Scientist: The target is a tail tube protein from unclassified Caudoviricetes, possibly just one domain of it: MTNTIKHFKCGDTEYPLAFTMNVIEKIQDKYGSYEKWGDMTDSKKQEPNIGALKFGITEMINEGIDIENENLETKREFLKAKQVGRLITELGIKRLADEVQETVIESTKNNEEEKNV

The starting nanobody, numbered sequentially along its chain, is: QVQLQESGGGLVQAGSSLRLACAATGSTSHIVYEGWYRQAPGKQRGMVAIIGVFLFDRYADSVKGRFTISRDNAKNTVYLQMNSLKPEDTATYYCHAPQFGVEDGKLGLYAYWGQGTQVTVSS

Predicted complex (target, then binder):
């Protein structure tokens, strides 16, 4: 995966998002598989699991913070799940979903050659 | 890795409908999302619709309200229902799925594509 970090703002504070193998590992560890997490966060099931939504967003933000911290003298603290819950409340889940979706899509290695069958 | 096969393209008149299908075979686990992209001659490949990427389906602005993406999990098939087709929808339509896999000895998230199916909309 590339080190593409997407940023979004809430009020005057900017937050990073990154989608890497580290995020995927955390999701697998928590939910057993990435596919199970996907099922829990799918809006077509009518009742997306709020904890699962929050966990994925939190890990993507904290991965972004961790990456940016490599170049900082004073490290930014990671967000806790409750802080992310407040971001969801303030921005709305539709806005945050757009940011998450764009981050995941941009992190795909789109420069790989076409895989012909 | 996954293999993707599109079907359902063709030549139709403006205002018509088509339904594209993308059957996934091979190793279908660890797919992050699935979608449809299209490319007209002389243009870059662009996103049309994506399913399973997080919470909501995603559409290009130019197709909202006319196209619907859906998935039949039992058939491992993703569909694109295209209504009210316009000449501007003329393109090769590609099925797309990023999947965790190994390419040249490296574990990563890799984009896989079908061979494409032609959609031509005459005025």
């Amino acid at each position: 995966m590339t080190n593409t970090i997407k940023h979004f703002k809430c009020g005057d504070t900017e937050y990073p998002l990154a989608f890497t193998m580290n995020v995927i590992e955390k999701i697998q560890d928590k939910y057993g598989s990435y596919e199970k997490w996907g099922d829990m966060t799918d809006s077509k099931k009518q009742e997306p699991n709020i904890g699962a939504l929050k966990f994925g967003i939190t890990e993507m933000i904290n991965e972004g913070i961790d990456i940016e911290n490599e170049n900082l003298e004073t490290k930014r603290e990671f967000l806790k799940a409750k802080q992310v819950g407040r971001l969801i409340t303030e921005l709305g889940i539709k806005r945050l979903a757009d940011e998450v979706q764009e981050t995941v899509i941009e992190s795909t290695k789109n420069n790989e050659e076409e895989k012909n069958v | 890795q996954v293999q993707l096969q599109e079907s359902g393209g063709g030549l139709v008149q403006a205002g018509s409908s088509l339904r594209l299908a993308c059957a996934a075979t091979g190793s279908t686990s660890h797919i992050v999302y699935e979608g449809w992209y299209r490319q007209a001659p002389g243009k870059q490949r662009g996103m049309v619709a994506i399913i399973g990427v997080f919470l909501f389906d995603r559409y290009a602005d130019s197709v909202k309200g006319r196209f619907t993406i859906s998935r039949d999990n039992a058939k491992n098939t993703v569909y694109l229902q295209m209504n009210s087709l316009k000449p501007e929808d003329t393109a090769t339509y590609y099925c797309h799925a990023p999947q965790f896999g190994v390419e040249d000895g490296k574990l990563g998230l890799y984009a896989y594509w079908g061979q494409g199916t032609q959609v031509t909309v005459s005025s």

Colleague: All structures and binding effects here are computed estimates, untested by experiment.

Scientist: The first round pairs Y33F in the nanobody's CDR1 with D57Y in CDR2. What happens?

Colleague: The pair ranks far worse than the start. Binder Y33 lies against V104 and I105 on a target helix and hydrogen-bonds to T108, while binder D57 forms a salt bridge with target K44. The swaps remove a hydroxyl and a negative charge, and no reliable binding arrangement emerges. Either loss could matter. The starting design remains the current lead.

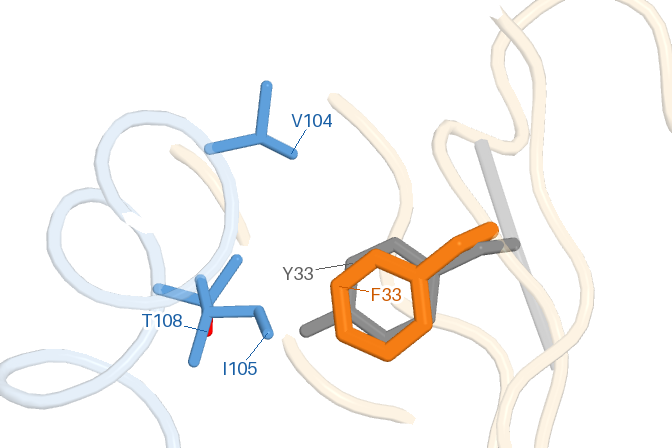
Y33F beside target V104, I105 and T108, with the old side chain gray, the new one orange and target residues blue. Only one of the repeated predictions is pictured each time, with dashes for its possible hydrogen bonds; the text goes by what most predictions agree on, which may be fewer bonds.

Scientist: What about Y33E with H96Y in CDR3?

Colleague: That is expected to hurt badly, and again the placement is too uncertain to read. Glutamate puts a charge where the ring covered hydrophobic target V104 and I105, plausibly a poor match. Binder H96 only grazes target T108 and N110, but its swap could contribute too.

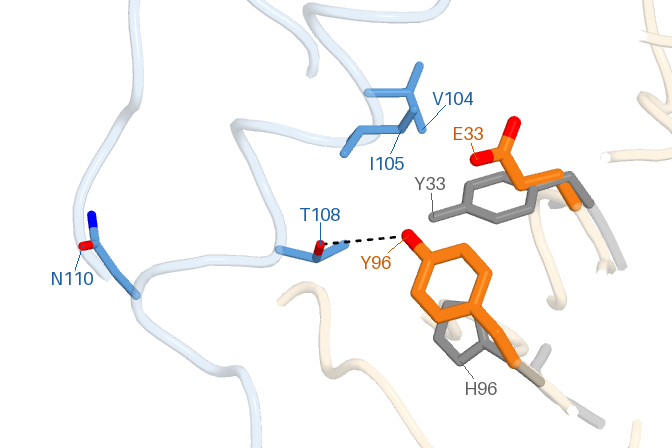
Y33E and H96Y with target V104, I105, T108 and N110.

Scientist: And H30R with Y33N, both in CDR1?

Colleague: This version scores below the current lead. Binder R30 keeps the backbone hydrogen bond to target E35 and reaches I24 and Q28. Binder N33 still hydrogen-bonds to target T108 but leaves V104 and I105, and the nanobody shifts. That suggests a polar group cannot replace the ring's hydrophobic surface, although R30 may share responsibility.

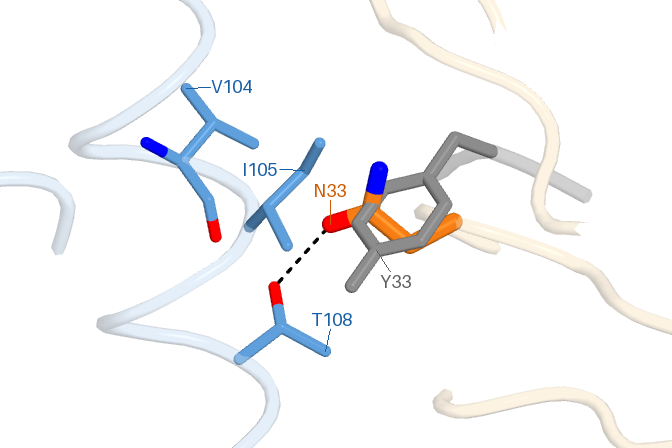
Y33N with target V104, I105 and T108.

Scientist: How does L55F in CDR2 do alongside G108A in CDR3?

Colleague: It comes out far behind in the prediction. Binder L55 nestles among target S43, P48, L53 and I93, with its backbone hydrogen-bonded to T41 and S43. Phenylalanine retains only L53, and the binding position moves, so the ring may be too bulky for that recess. Binder A108 merely brushes target M21, where glycine had no lasting contact.

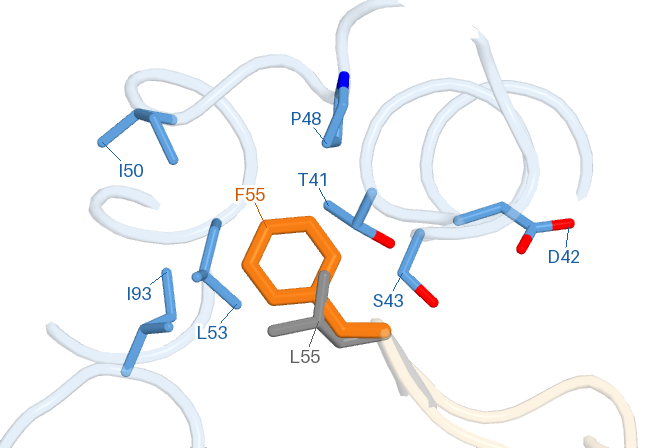
L55F with target T41, D42, S43, P48, I50, L53 and I93.

Scientist: Next is I31L in CDR1 with F54W in CDR2.

Colleague: Together they are predicted to destabilize the complex substantially. Binder F54 sits among target W37, T41, L53, I57, A97 and V100, a mostly hydrophobic pocket between helices. Tryptophan keeps W37, T41 and V100 but loses the rest, along with the backbone hydrogen bond to Q101. It probably cannot seat as deeply. Binder position 31 stays peripheral with either side chain.

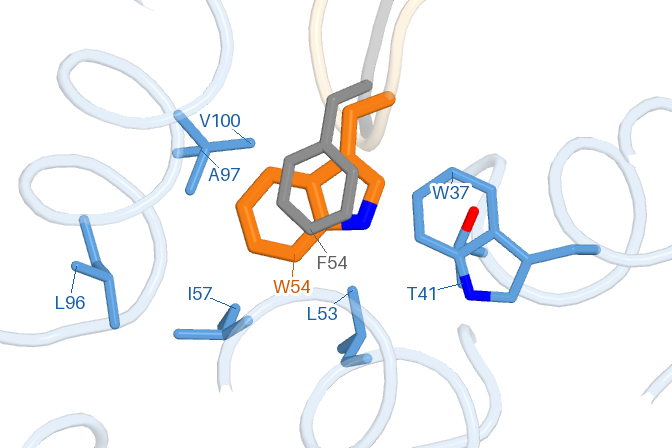
F54W with target W37, T41, L53, I57, L96, A97 and V100.

Scientist: What do D57S and the CDR3 swap Y112I do?

Colleague: They rank worse than the current lead. Serine is short and uncharged, so the salt bridge to target K44 gives way to a faint touch. Binder position 112 has no persistent target contact before or after, making the lost charge pairing the likelier cause.

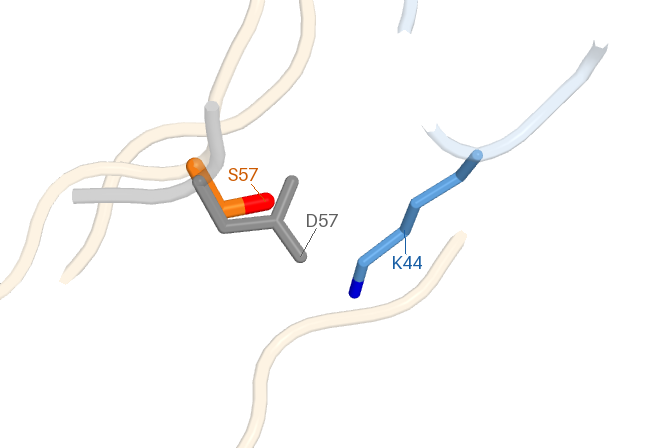
D57S with target K44.

Scientist: Suppose the neighbors Y110H and A111Y change together in CDR3?

Colleague: That is expected to hurt. Binder Y111 rests against target T108, K109 and N110, which alanine only skimmed. However, H110 gives up the old tyrosine's contact with target K109, and binder L109 loses target F19 and its backbone hydrogen bond to K109. The added surface apparently fails to compensate for disturbing the loop.

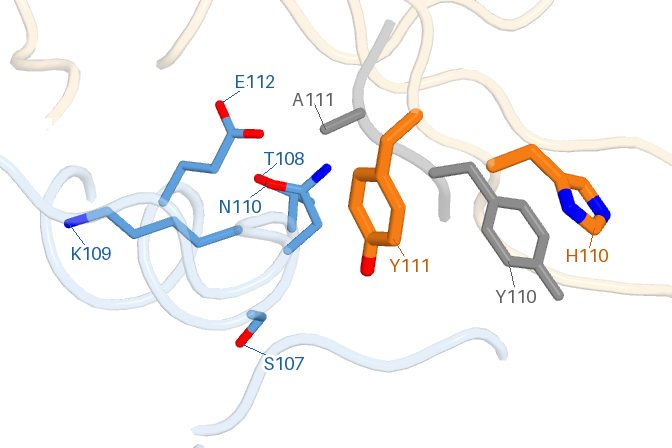
A111Y and Y110H with target S107, T108, K109, N110 and E112.

Scientist: And Y112D alone?

Colleague: It ranks about level, so the current lead stays. The aspartate just reaches target K115, without a salt bridge. Nearby binder residues pick up target N111 and E112 while releasing K109, which looks like an even trade.

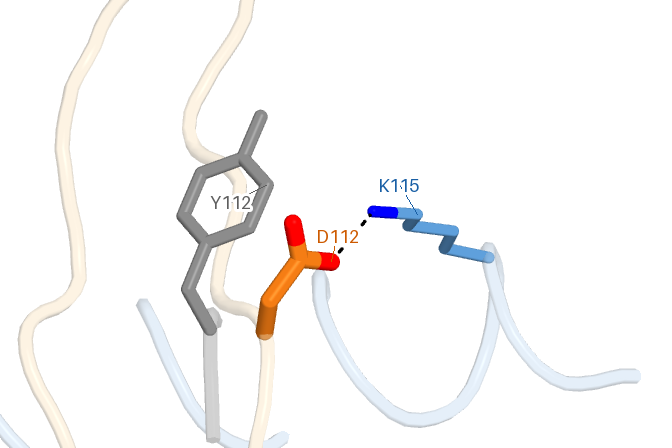
Y112D with target K115.

Scientist: How about V32N in CDR1 with L55Q?

Colleague: The combination scores far below the current lead. Binder V32 lies against the target aromatics F19 and Y34, whereas asparagine meets G38 and hydrogen-bonds to D39 and D42 as the nanobody repositions. Binder Q55 loses leucine's contacts except for a trace of S43. Both swaps make a hydrophobic contact polar, and either might drive the rearrangement.

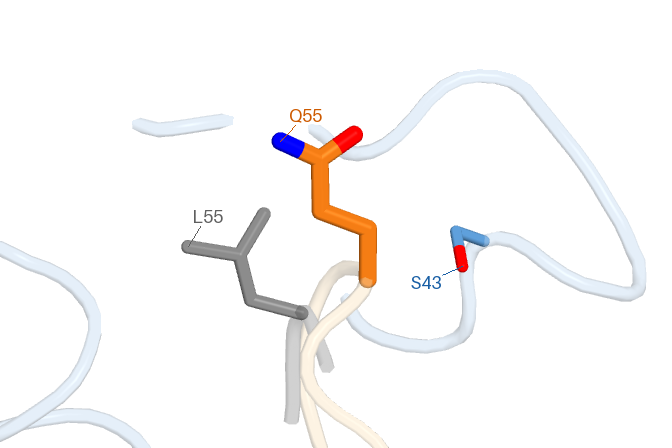
L55Q with target S43, the old binder overlaid on the new pose.

Scientist: What is the result for D57I with Y112I?

Colleague: It ranks much worse. Binder I57 still touches target K44 but cannot pair with its charge, and I112 stays clear of the target. Binder V53 also loses target V104 and I105, and F54 its backbone bond to Q101. The serine version shares Y112I and falls less, so isoleucine seems the poorer fit at 57, perhaps because its branching strains the loop.

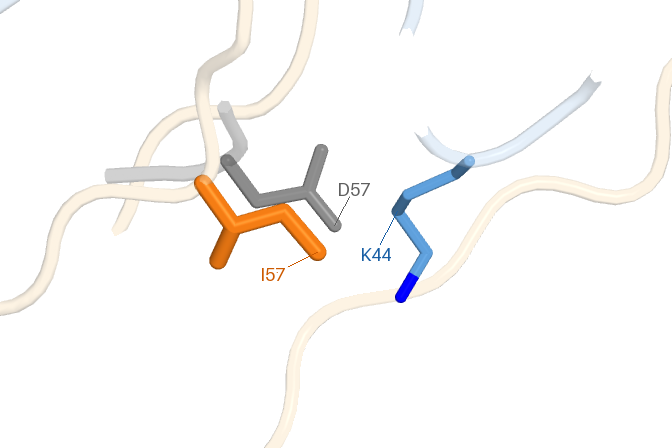
D57I with target K44.

Scientist: And V32T combined with L55F?

Colleague: They come out well behind in the prediction, with no dependable structure to inspect. Threonine is about valine's size but introduces a hydroxyl near target F19 and Y34. Since L55F also appears in an earlier steep decline, it is a reasonable suspect, though neither round isolates it.

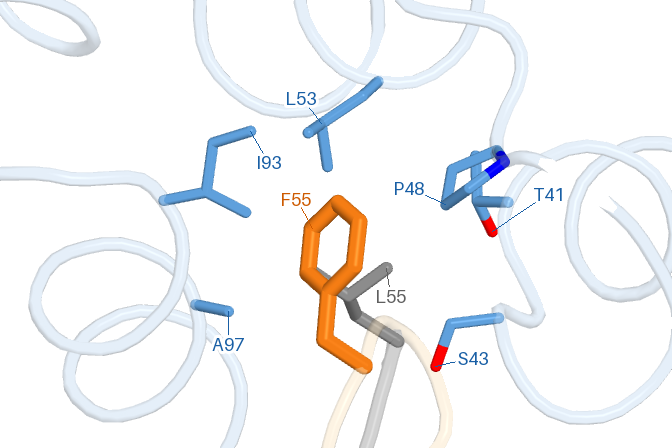
L55F with target T41, S43, P48, L53, I93 and A97.

Scientist: What follows from H30Y with L109I in CDR3?

Colleague: The predicted standing is essentially unchanged, and neither swap is kept. Binder Y30 preserves the backbone bond to target E35 and adds side-chain contact there. Binder I109 retains target T108 but drops leucine's contacts with M1 and F19 and the backbone bond to K109. These effects may cancel, or both may be small.

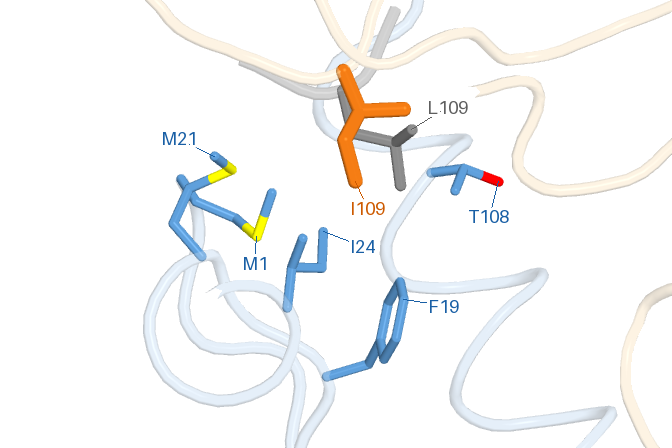
L109I with target M1, F19, M21, I24 and T108.

Scientist: What about H30N by itself?

Colleague: It is predicted to stabilize the complex and becomes the current lead. Asparagine makes the same backbone hydrogen bond to target E35 as histidine, so the local contacts don't explain the gain. Elsewhere, binder framework residue I69 gains a backbone bond to target K44 and binder F100 meets target Y34, while CDR3 releases target K109. A subtle resettling is possible.

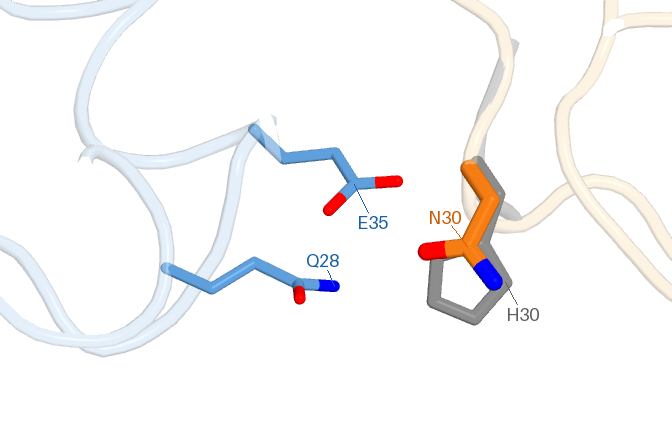
H30N with target Q28 and E35.

Scientist: With N30 carried forward, how do I50Y and L55Y fare in CDR2?

Colleague: They score far below the current lead. Binder Y50 touches target I105 as isoleucine does, but Y55 abandons leucine's recess and its backbone bonds, lying against target D42 instead. Binder Y33 also loses target V104 and T108. This fits a site shaped for leucine, although the extra bulk at 50 could also interfere.

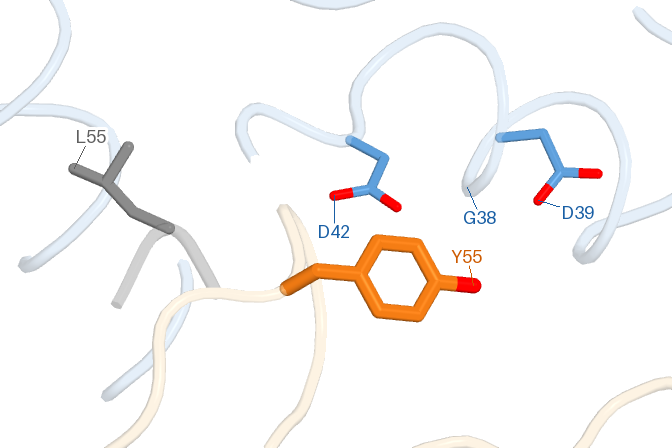
L55Y with target G38, D39 and D42, the old binder overlaid on the new pose.

Scientist: And P98V with L109Y, both in CDR3?

Colleague: This pair is expected to help, and both swaps join the current lead. Binder V98 contacts target T108 just as proline does. At binder 109, leucine touches target F19 and T108 and has a backbone bond to N111. Tyrosine spreads across F19, M21, I24, T108, N111 and E112, and bonds backbone to backbone with E113. Binder A111 also pairs with that backbone, and binder E103 forms a salt bridge with target K115.

The broad ring plausibly covers the hydrophobic patch better and helps align CDR3 with the target's C-terminal stretch. Replacing rigid proline might let the loop adjust, so the credit belongs to the pair.

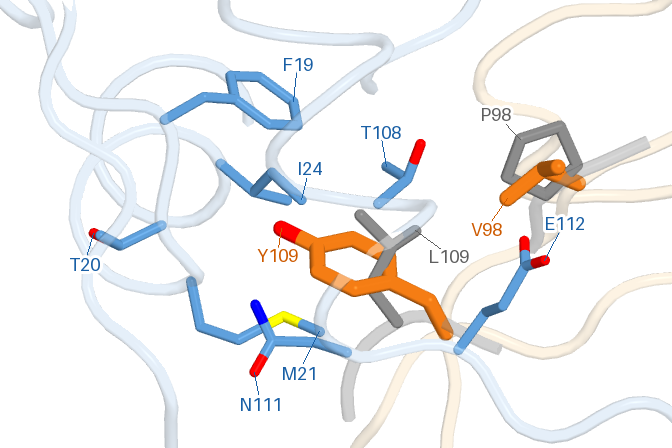
L109Y and P98V with target F19, T20, M21, I24, T108, N111 and E112.

Scientist: What happens with L55N and R58L in CDR2?

Colleague: They are predicted to destabilize the complex sharply. Binder N55 leaves target P48, L53 and I93 and hydrogen-bonds to D42 and K44 instead. Binder R58 supplies a hydrogen bond to target Q101 and a salt bridge to E102, neither of which leucine's side chain can make. Each swap appears to mismatch its site: polar in place of hydrophobic at 55, and the reverse at 58.

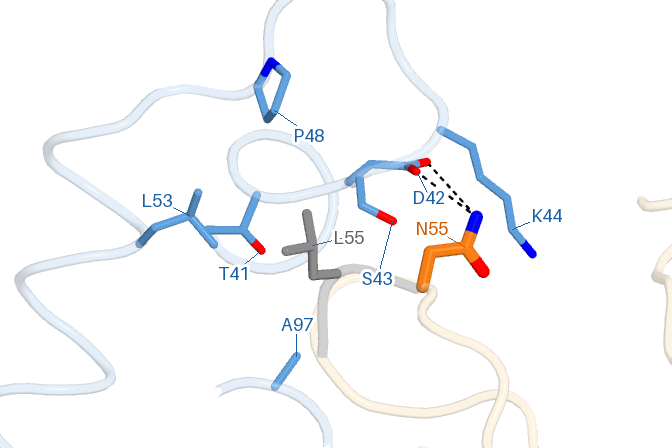
L55N with target T41, D42, S43, K44, P48, L53 and A97.

Scientist: Which design is best overall?

Colleague: The one carrying H30N, P98V and L109Y. It ranks far better than the start, with a confidently modeled interface: QVQLQESGGGLVQAGSSLRLACAATGSTSNIVYEGWYRQAPGKQRGMVAIIGVFLFDRYADSVKGRFTISRDNAKNTVYLQMNSLKPEDTATYYCHAVQFGVEDGKLGYYAYWGQGTQVTVSS

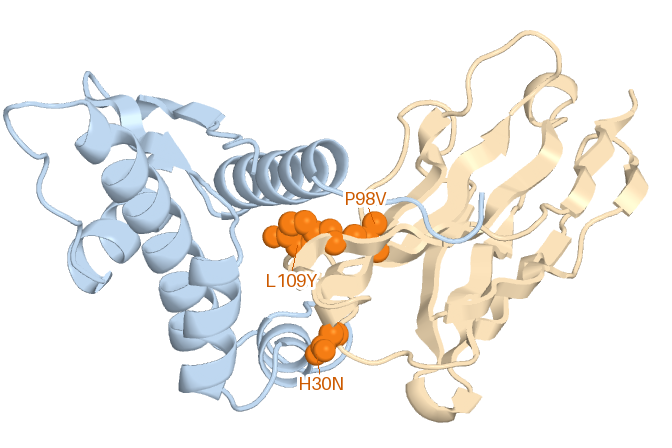
The whole final complex, with the target pale blue, the binder pale orange and side chains that differ from the start as orange spheres.

Scientist: So what does this target want from a binder?

Colleague: The predictions favor a closely fitted hydrophobic CDR2: phenylalanine at 54 between the target's helices, and leucine at 55 against target P48, L53 and I93, with its backbone bonded to S43. Beside them, they favor an acid at binder 57 for target K44 and arginine at 58 for target Q101 and E102.

In CDR1, they favor valine at 32 against target F19, asparagine at 30, and tyrosine at 33, which combines a ring for target I105 with a hydroxyl for T108. In CDR3, they favor tyrosine at 109 over target F19, M21 and I24, together with valine at 98 and backbone pairing along target E113 to K115.

They argue against larger rings or polar amides at 55, tryptophan at 54, replacing Y33, and removing the charges at 57 or 58. Those cautions come from paired swaps, so each individual preference remains an inference.